The starting design was a 63-residue minibinder of three helices, set against a bacterial nucleotidyl transferase of the AbiEii/AbiGii toxin family.

Target sequence: MNMKTLAEKIETIIKRNIATTRMRDFYDVYILYKLYEEKINIETLKEAIKNTSRKRNSQKDMDDYDEILEDIITDEYLRQNWENYLRDNPYVGDLLFDETINVLSEILNSIYK

Starting binder sequence: DDEEERMKELLKEMEAEKEPLEKFFNSPYGKMVFNSVKKQPAESEFEPVFDFFLAFQLALKNQ

Structure prediction before any mutation:
Amino acid sequence: MNMKTLAEKIETIIKRNIATTRMRDFYDVYILYKLYEEKINIETLKEAIKNTSRKRNSQKDMDDYDEILEDIITDEYLRQNWENYLRDNPYVGDLLFDETINVLSEILNSIYK
Amino acid sequence: DDEEERMKELLKEMEAEKEPLEKFFNSPYGKMVFNSVKKQPAESEFEPVFDFFLAFQLALKNQ
């Protein structure tokens, strides 16, 4: 369950690119990674991401993840949406948008590089 | 279908931790989380329940 859910959230972030409005996906990927860091089997996650991207026809987007994450982290509208998300959801605390992007990069580098 | 199966699996996980989860839900912090996740835009019923359970698991880990 958690690997499939994690894979789907990662794919959604990359596929929607800077058009995403789903700040919860950035939070969920970060928390899932922190909760299950040493239990994440990277080969299992890689397979789940490849299955999801094939099923949803986003394989080309996934191949471009480096460029897409760079576009996401530099987008001022997304940064403002993240600040709004933190304001609206105080239980999230002081998690930085950059931290969520760093986790995504770490995961995808492990799978694609 | 995939979402229904994920919801079933999530509910089984929640039932397995029923007592600490009820304690969390009744706490001031748990109520704050519940109210927050309910207000978030969601594409399905799975998403707020999942986020609530994640917050529970994180709180449990940090004890």

All structures and outcomes were computed, so experiments might show different effects on binding. Residues belong to the binder unless assigned to the target.

Helix 1 lay by the target's amino terminus, and helix 2 gathered around target Tyr91. The following loop and early helix 3 offered polar and acidic groups to target Arg22 and Arg24, while the rest of helix 3 covered target Ile31, Leu32 and Leu35. Each design was compared with the parent sequence, the best found up to that point.

## Design 1

The substitutions were leucine 10 to valine, valine 33 to methionine and lysine 61 to arginine. Leu10 had no stable target contact, Val33 touched target Tyr91, and Lys61 met target Leu35 and the Lys34 backbone. Together they were predicted to diminish binding sharply. Met33 still touched target Tyr91, but Arg61 hydrogen-bonded to the target Leu35 backbone and approached target Lys39. That like-charge pairing may have contributed, as may lost hydrogen bonds from Tyr29 and Gln40.

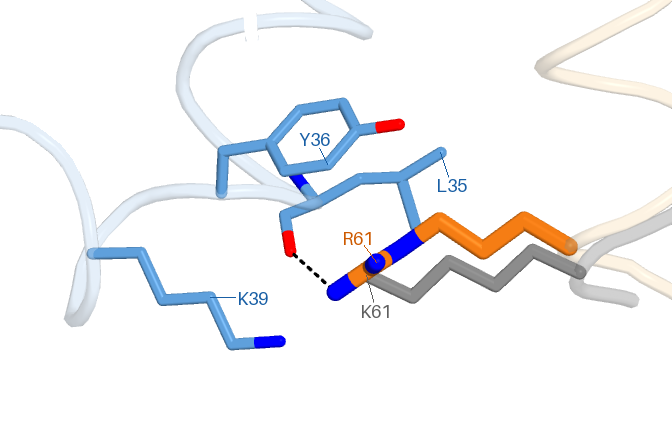
Lysine 61 to arginine near target Leu35, Tyr36 and Lys39, with the old side chain gray, the new orange and target residues blue. In every panel, a dashed line is a polar contact in that particular model; only those that persist from model to model count as bonds in the text.

## Design 2

This design changed alanine 42 to valine, glutamate 47 to valine and proline 48 to phenylalanine. Glu47 had formed a salt bridge with target Arg22; the others grazed target Arg24. Predicted binding fell steeply, and no reliable pose emerged. Removing an acid beside two arginines was a plausible cause.

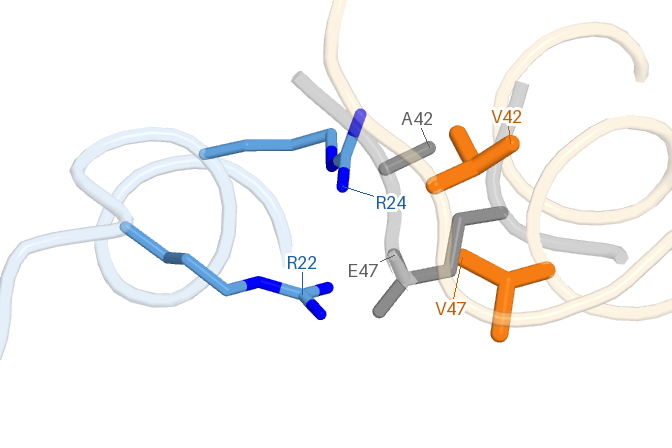
Glutamate 47 to valine and alanine 42 to valine, with target Arg22 and Arg24.

## Design 3

Glutamate 43 to serine and aspartate 51 to glutamate altered partners of the target's arginines. Phenylalanine 50 to isoleucine and alanine 55 to glycine altered residues lying against target Leu32 and Tyr91, respectively. The set was predicted to diminish binding greatly, leaving placement uncertain. Serine lacked the charge for a salt bridge, and glycine may have loosened helix 3.

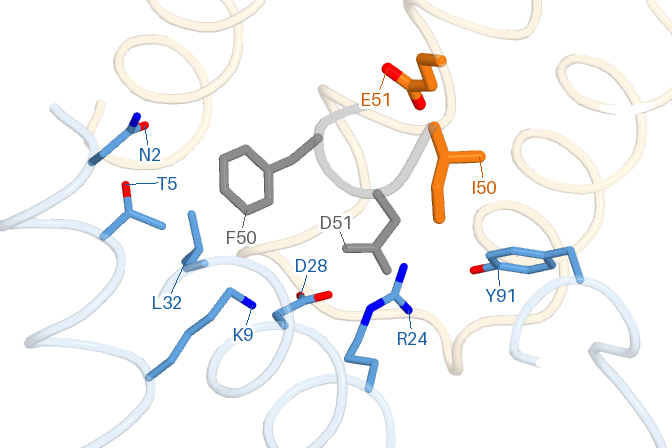
Phenylalanine 50 to isoleucine and aspartate 51 to glutamate, with target residues including Thr5, Arg24 and Leu32.

## Design 4

The substitutions were aspartate 2 to serine, glutamate 13 to phenylalanine, proline 48 to phenylalanine and aspartate 51 to methionine. Asp2 and Asp51 had paired with target Lys55 and Arg24; the others made only glancing contact. A large loss of binding was predicted, without a dependable pose. Giving up two salt bridges could explain it.

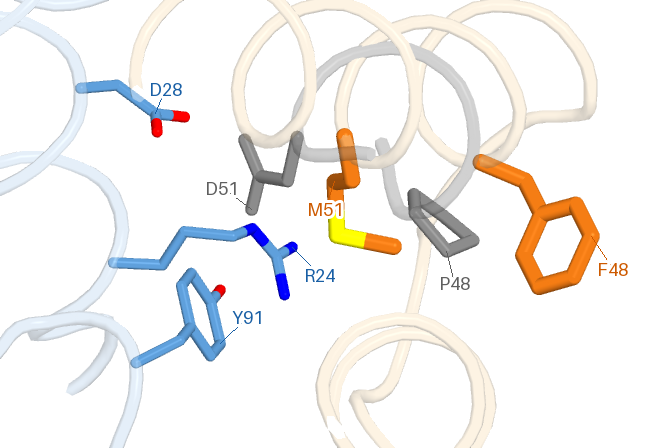
Aspartate 51 to methionine and proline 48 to phenylalanine, with target Arg24, Asp28 and Tyr91.

## Design 5

Tyrosine 29 to proline, glutamate 43 to aspartate and glutamine 57 to asparagine came together. The old residues had engaged target Tyr91, Arg16 and Arg22, and Leu35 and Tyr36, respectively. These changes were predicted to diminish binding severely, and the complex was poorly defined. Proline, lacking a backbone amide hydrogen, may have disturbed helix 2.

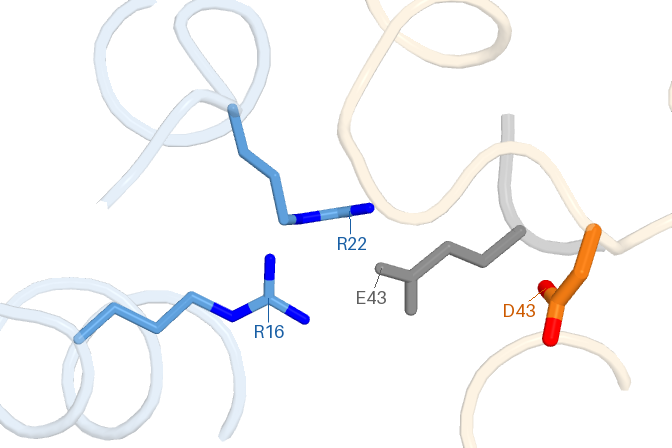
Glutamate 43 to aspartate, with target Arg16 and Arg22.

## Design 6

This design carried glutamate 13 to leucine, valine 33 to methionine and glutamine 57 to isoleucine. Glu13 had brushed target Met1, Val33 met target Tyr91, and Gln57 hydrogen-bonded to target Tyr36. Modelled binding dropped far, with no trustworthy pose. Both designs containing Met33 fared badly, perhaps through crowding, although neither isolated it.

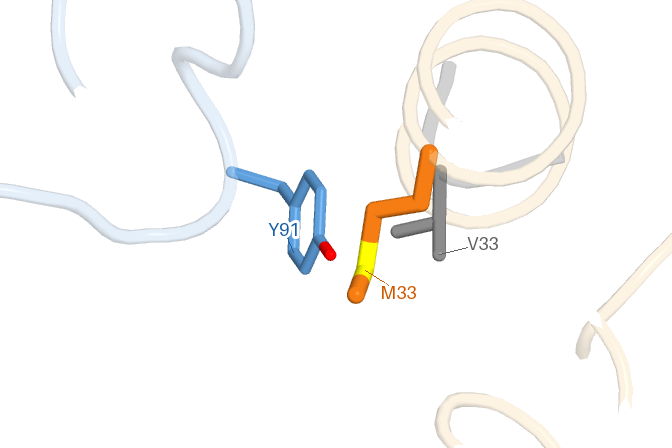
Valine 33 to methionine, with target Tyr91.

## Design 7

Arginine 6 to lysine accompanied aspartate 51 to tyrosine, leucine 54 to histidine and leucine 58 to tyrosine. Arg6 and Asp51 had paired with target Glu8 and Arg24, while the leucines covered the target's Ile31–Leu35 patch. The combination was predicted to diminish binding heavily, and its position was unresolved. Three rings may have overcrowded helix 3's contact face.

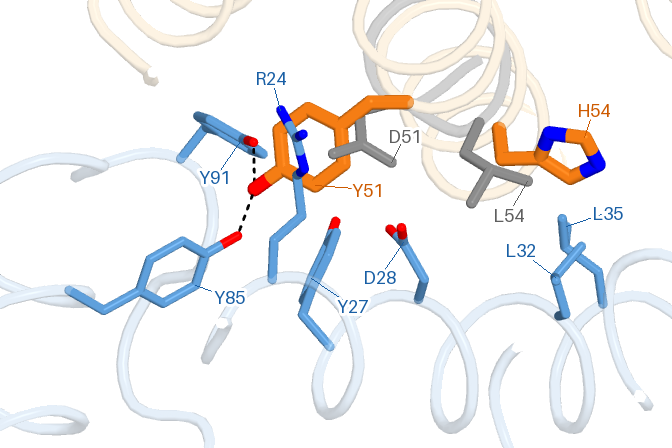
Aspartate 51 to tyrosine and leucine 54 to histidine, with target residues including Arg24, Asp28 and Leu32.

## Design 8

The substitutions were arginine 6 to methionine, valine 37 to isoleucine and phenylalanine 46 to tyrosine. Arg6 had paired with target Glu8, Val37 touched target Tyr91, and Phe46 skimmed target Thr5. The trio was predicted to boost binding and entered the parent sequence.

Met6 lay against target Lys4, Thr5 and Glu8, Ile37 stayed on target Tyr91, and Tyr46 hydrogen-bonded to target Thr5. Elsewhere, Ser36 gained a hydrogen bond to target Asn89 and Glu47 a salt bridge to target Arg24, while Tyr29 largely withdrew. Closer packing around target Thr5 may have outweighed the lost charge pair, though no substitution could be credited alone.

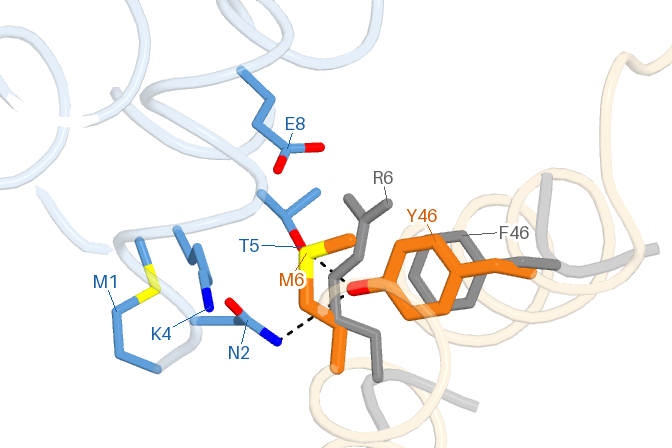
Arginine 6 to methionine and phenylalanine 46 to tyrosine, with target residues including Lys4, Thr5 and Glu8.

## Design 9

This design changed phenylalanine 50 to leucine, glutamine 57 to leucine, leucine 58 to valine and leucine 60 to lysine. Phe50 had contacted target Thr5, Lys9, Asp28 and Leu32, Gln57 hydrogen-bonded to target Tyr36, and Leu58 touched target Ile31. Leu60 had no lasting contact. A boost in binding was predicted, and all four were carried forward.

Leu50 made only light contact, Leu57 rested on target Leu35, Val58 kept target Ile31, and Lys60 remained uninvolved. Glu5 gained a salt bridge with target Lys4, and Glu13 gained hydrogen bonds to target Tyr36 and the Met1 backbone, while Lys61 lost its contacts. Smaller side chains may have let the binder settle differently, bringing helix 1 into fuller use.

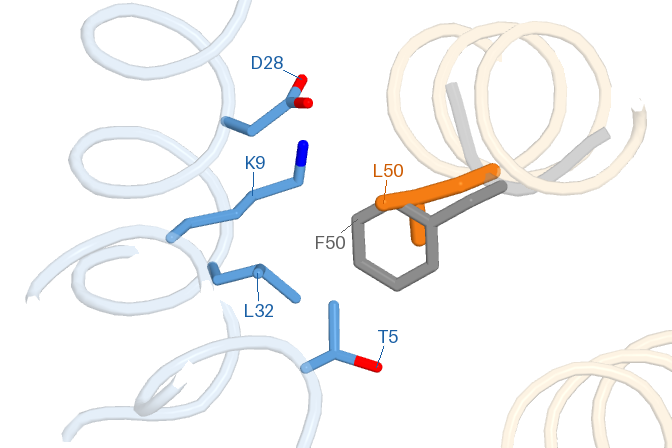
Phenylalanine 50 to leucine, with target Thr5, Lys9, Asp28 and Leu32.

## Design 10

Serine 36 to asparagine, glutamine 40 to tyrosine and glutamate 47 to tyrosine altered a polar network. Ser36 had hydrogen-bonded to target Asp88 and Asn89, Gln40 to target Arg24, Asn89 and Tyr91, and Glu47 bridged target Arg22 and Arg24. Binding was predicted to diminish drastically, and no convincing pose remained. The tyrosines probably could not reproduce that geometry or charge.

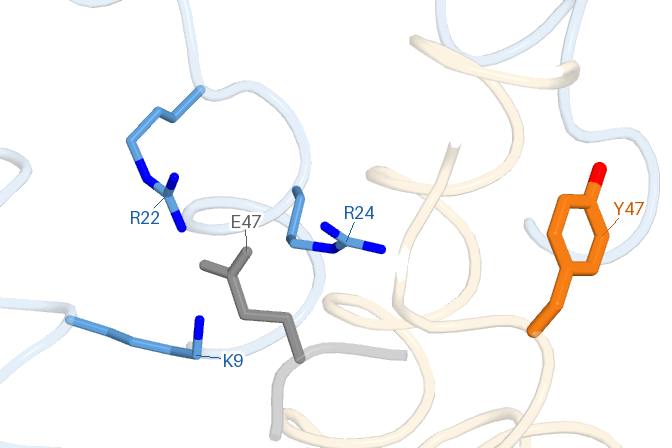
Glutamate 47 to tyrosine, with target Lys9, Arg22 and Arg24.

## Design 11

The substitutions were glutamate 13 to asparagine, tyrosine 29 to phenylalanine and glutamate 47 to glycine. Glu13 had reached target Met1 and Tyr36, Tyr29 grazed target Tyr91, and Glu47 held target Arg22 and Arg24. Predicted binding was much diminished and the pose unreliable. As with valine and tyrosine, position 47 lacked its charge, a likely shared liability.

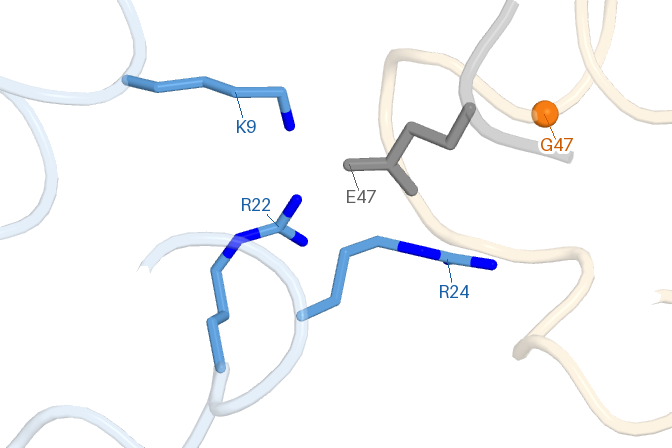
Glutamate 47 to glycine, with target Lys9, Arg22 and Arg24.

## Design 12

Glutamate 9 to aspartate, glutamate 43 to leucine, tyrosine 46 to leucine and leucine 54 to isoleucine were combined. The first three positions had bonded to target Asn2, Arg22 and Thr5, respectively; Leu54 covered target Asp28, Ile31 and Leu32. This was predicted to diminish binding substantially, with no settled placement. Leucine could supply neither the salt bridge nor the hydroxyl, which may explain the loss.

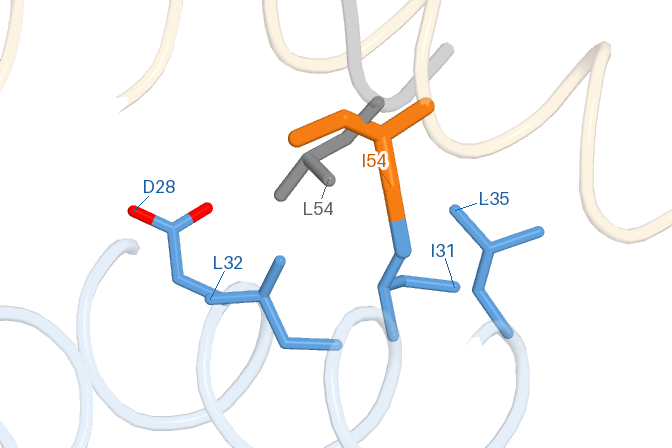
Leucine 54 to isoleucine, with target Asp28, Ile31, Leu32 and Leu35.

## Design 13

This design introduced glutamate 9 to threonine, serine 36 to aspartate, glutamate 43 to aspartate and leucine 54 to aspartate. The old residues' partners included target Asn2, Asp88, Arg22 and Asp28, respectively. Computed binding declined steeply, and the arrangement was uncertain. Asp36 and Asp54 would have brought negative charge near target acids, possibly causing repulsion.

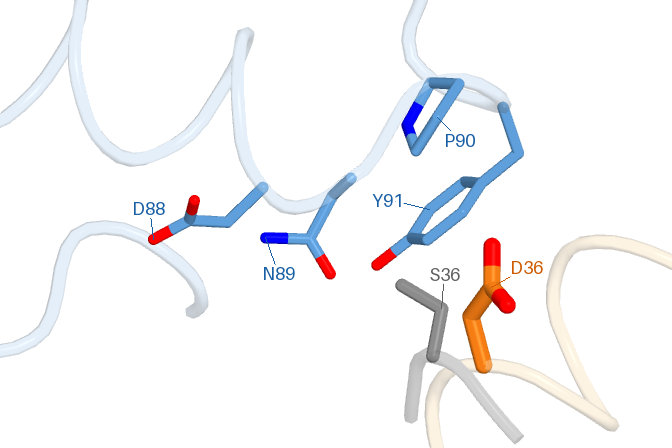
Serine 36 to aspartate, with target Asp88, Asn89, Pro90 and Tyr91.

## Design 14

The substitutions were tyrosine 29 to isoleucine, methionine 32 to serine, glutamate 43 to aspartate and valine 58 to alanine. Met32 and, faintly, Tyr29 had touched target Tyr91; Glu43 paired with target Arg22, and Val58 met target Ile31. They were predicted to diminish binding greatly. Asp43 kept its salt bridge, but Ile29 and Ser32 made no stable contact, Ala58 only skimmed the target, and Ser36 lost its hydrogen bonds. Thinner hydrophobic cover was the likelier cause.

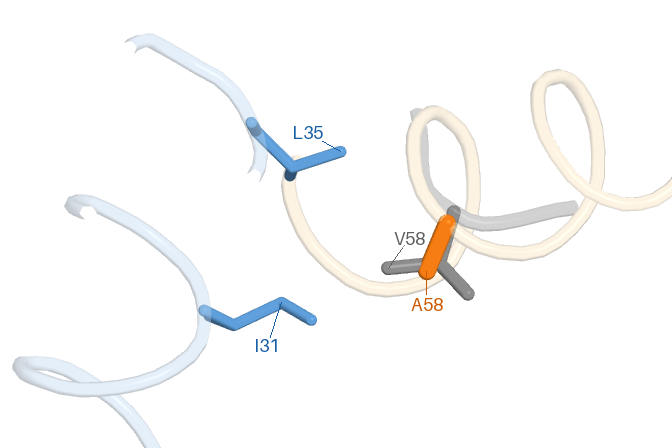
Valine 58 to alanine, with target Ile31 and Leu35.

## Design 15

Glutamate 9 to aspartate came with isoleucine 37 to arginine and phenylalanine 53 to leucine. Glu9 had hydrogen-bonded to target Asn2, Ile37 rested on target Tyr91, and Phe53 brushed target Tyr36. The prediction was for greatly diminished binding, without a credible pose. A long, charged arginine may have fitted poorly where valine and isoleucine had served.

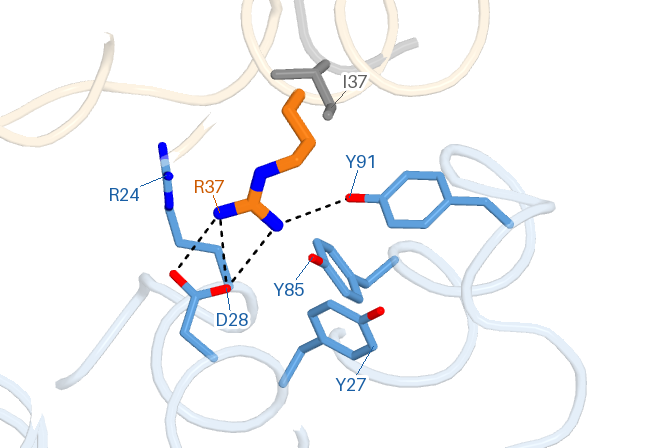
Isoleucine 37 to arginine, with target residues including Arg24, Tyr85 and Tyr91.

## Design 16

This design changed glutamate 5 to isoleucine, glutamine 40 to asparagine and leucine 54 to phenylalanine. Glu5 had paired with target Lys4, Gln40 linked target Arg24, Asn89 and Tyr91, and Leu54 covered target Ile31 and Leu32. Binding was predicted to diminish sharply, and placement was again doubtful. Asparagine may have been too short, and phenylalanine the wrong shape.

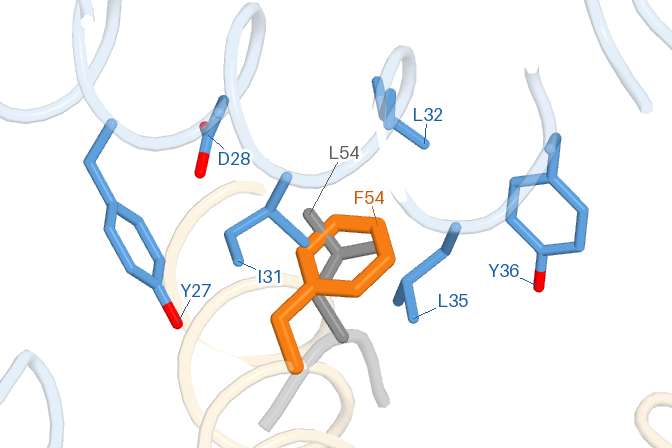
Leucine 54 to phenylalanine, with target residues including Ile31, Leu32 and Leu35.

## The resulting interface

Design 9, which retained the substitutions of design 8, was best overall. It had a confidently modelled interface and was predicted to bind far better than the start.

Final binder sequence: DDEEEMMKELLKEMEAEKEPLEKFFNSPYGKMVFNSIKKQPAESEYEPVLDFFLAFLVAKKNQ

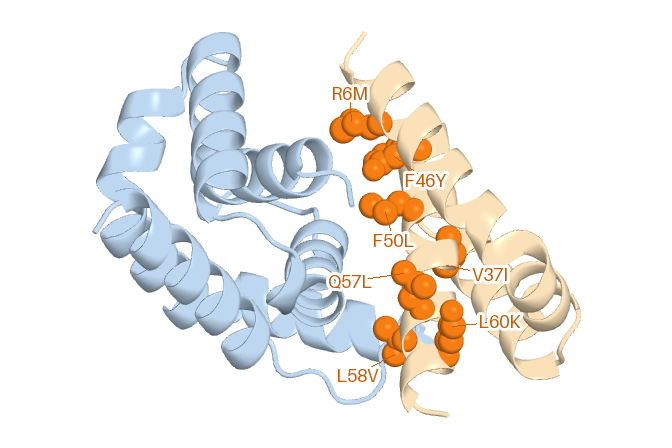
The final complex, with the target pale blue, the binder pale orange and side chains differing from the start as orange spheres.

Because substitutions always came in groups, preferences at single positions remained inferences. The predictions favored nonpolar side chains at 32, 33, 37 and 55 around target Tyr91, and aliphatic ones at 54, 57 and 58 over target Ile31, Leu32 and Leu35. Between these patches, they favored a small hydroxyl at 36, glutamine at 40, and acids at 43, 47 and 51 facing target Arg22 and Arg24. Near the target's amino terminus, the preferred set was Met6 for packing, Tyr46 for a hydrogen bond, and acids at 2, 5, 9 and 13. The changes to avoid, by these predictions, were neutralizing the arginines' partners, replacing Gln40 or Leu54, adding acids near target Asp28 or Asp88, and thinning or charging the cover on target Tyr91.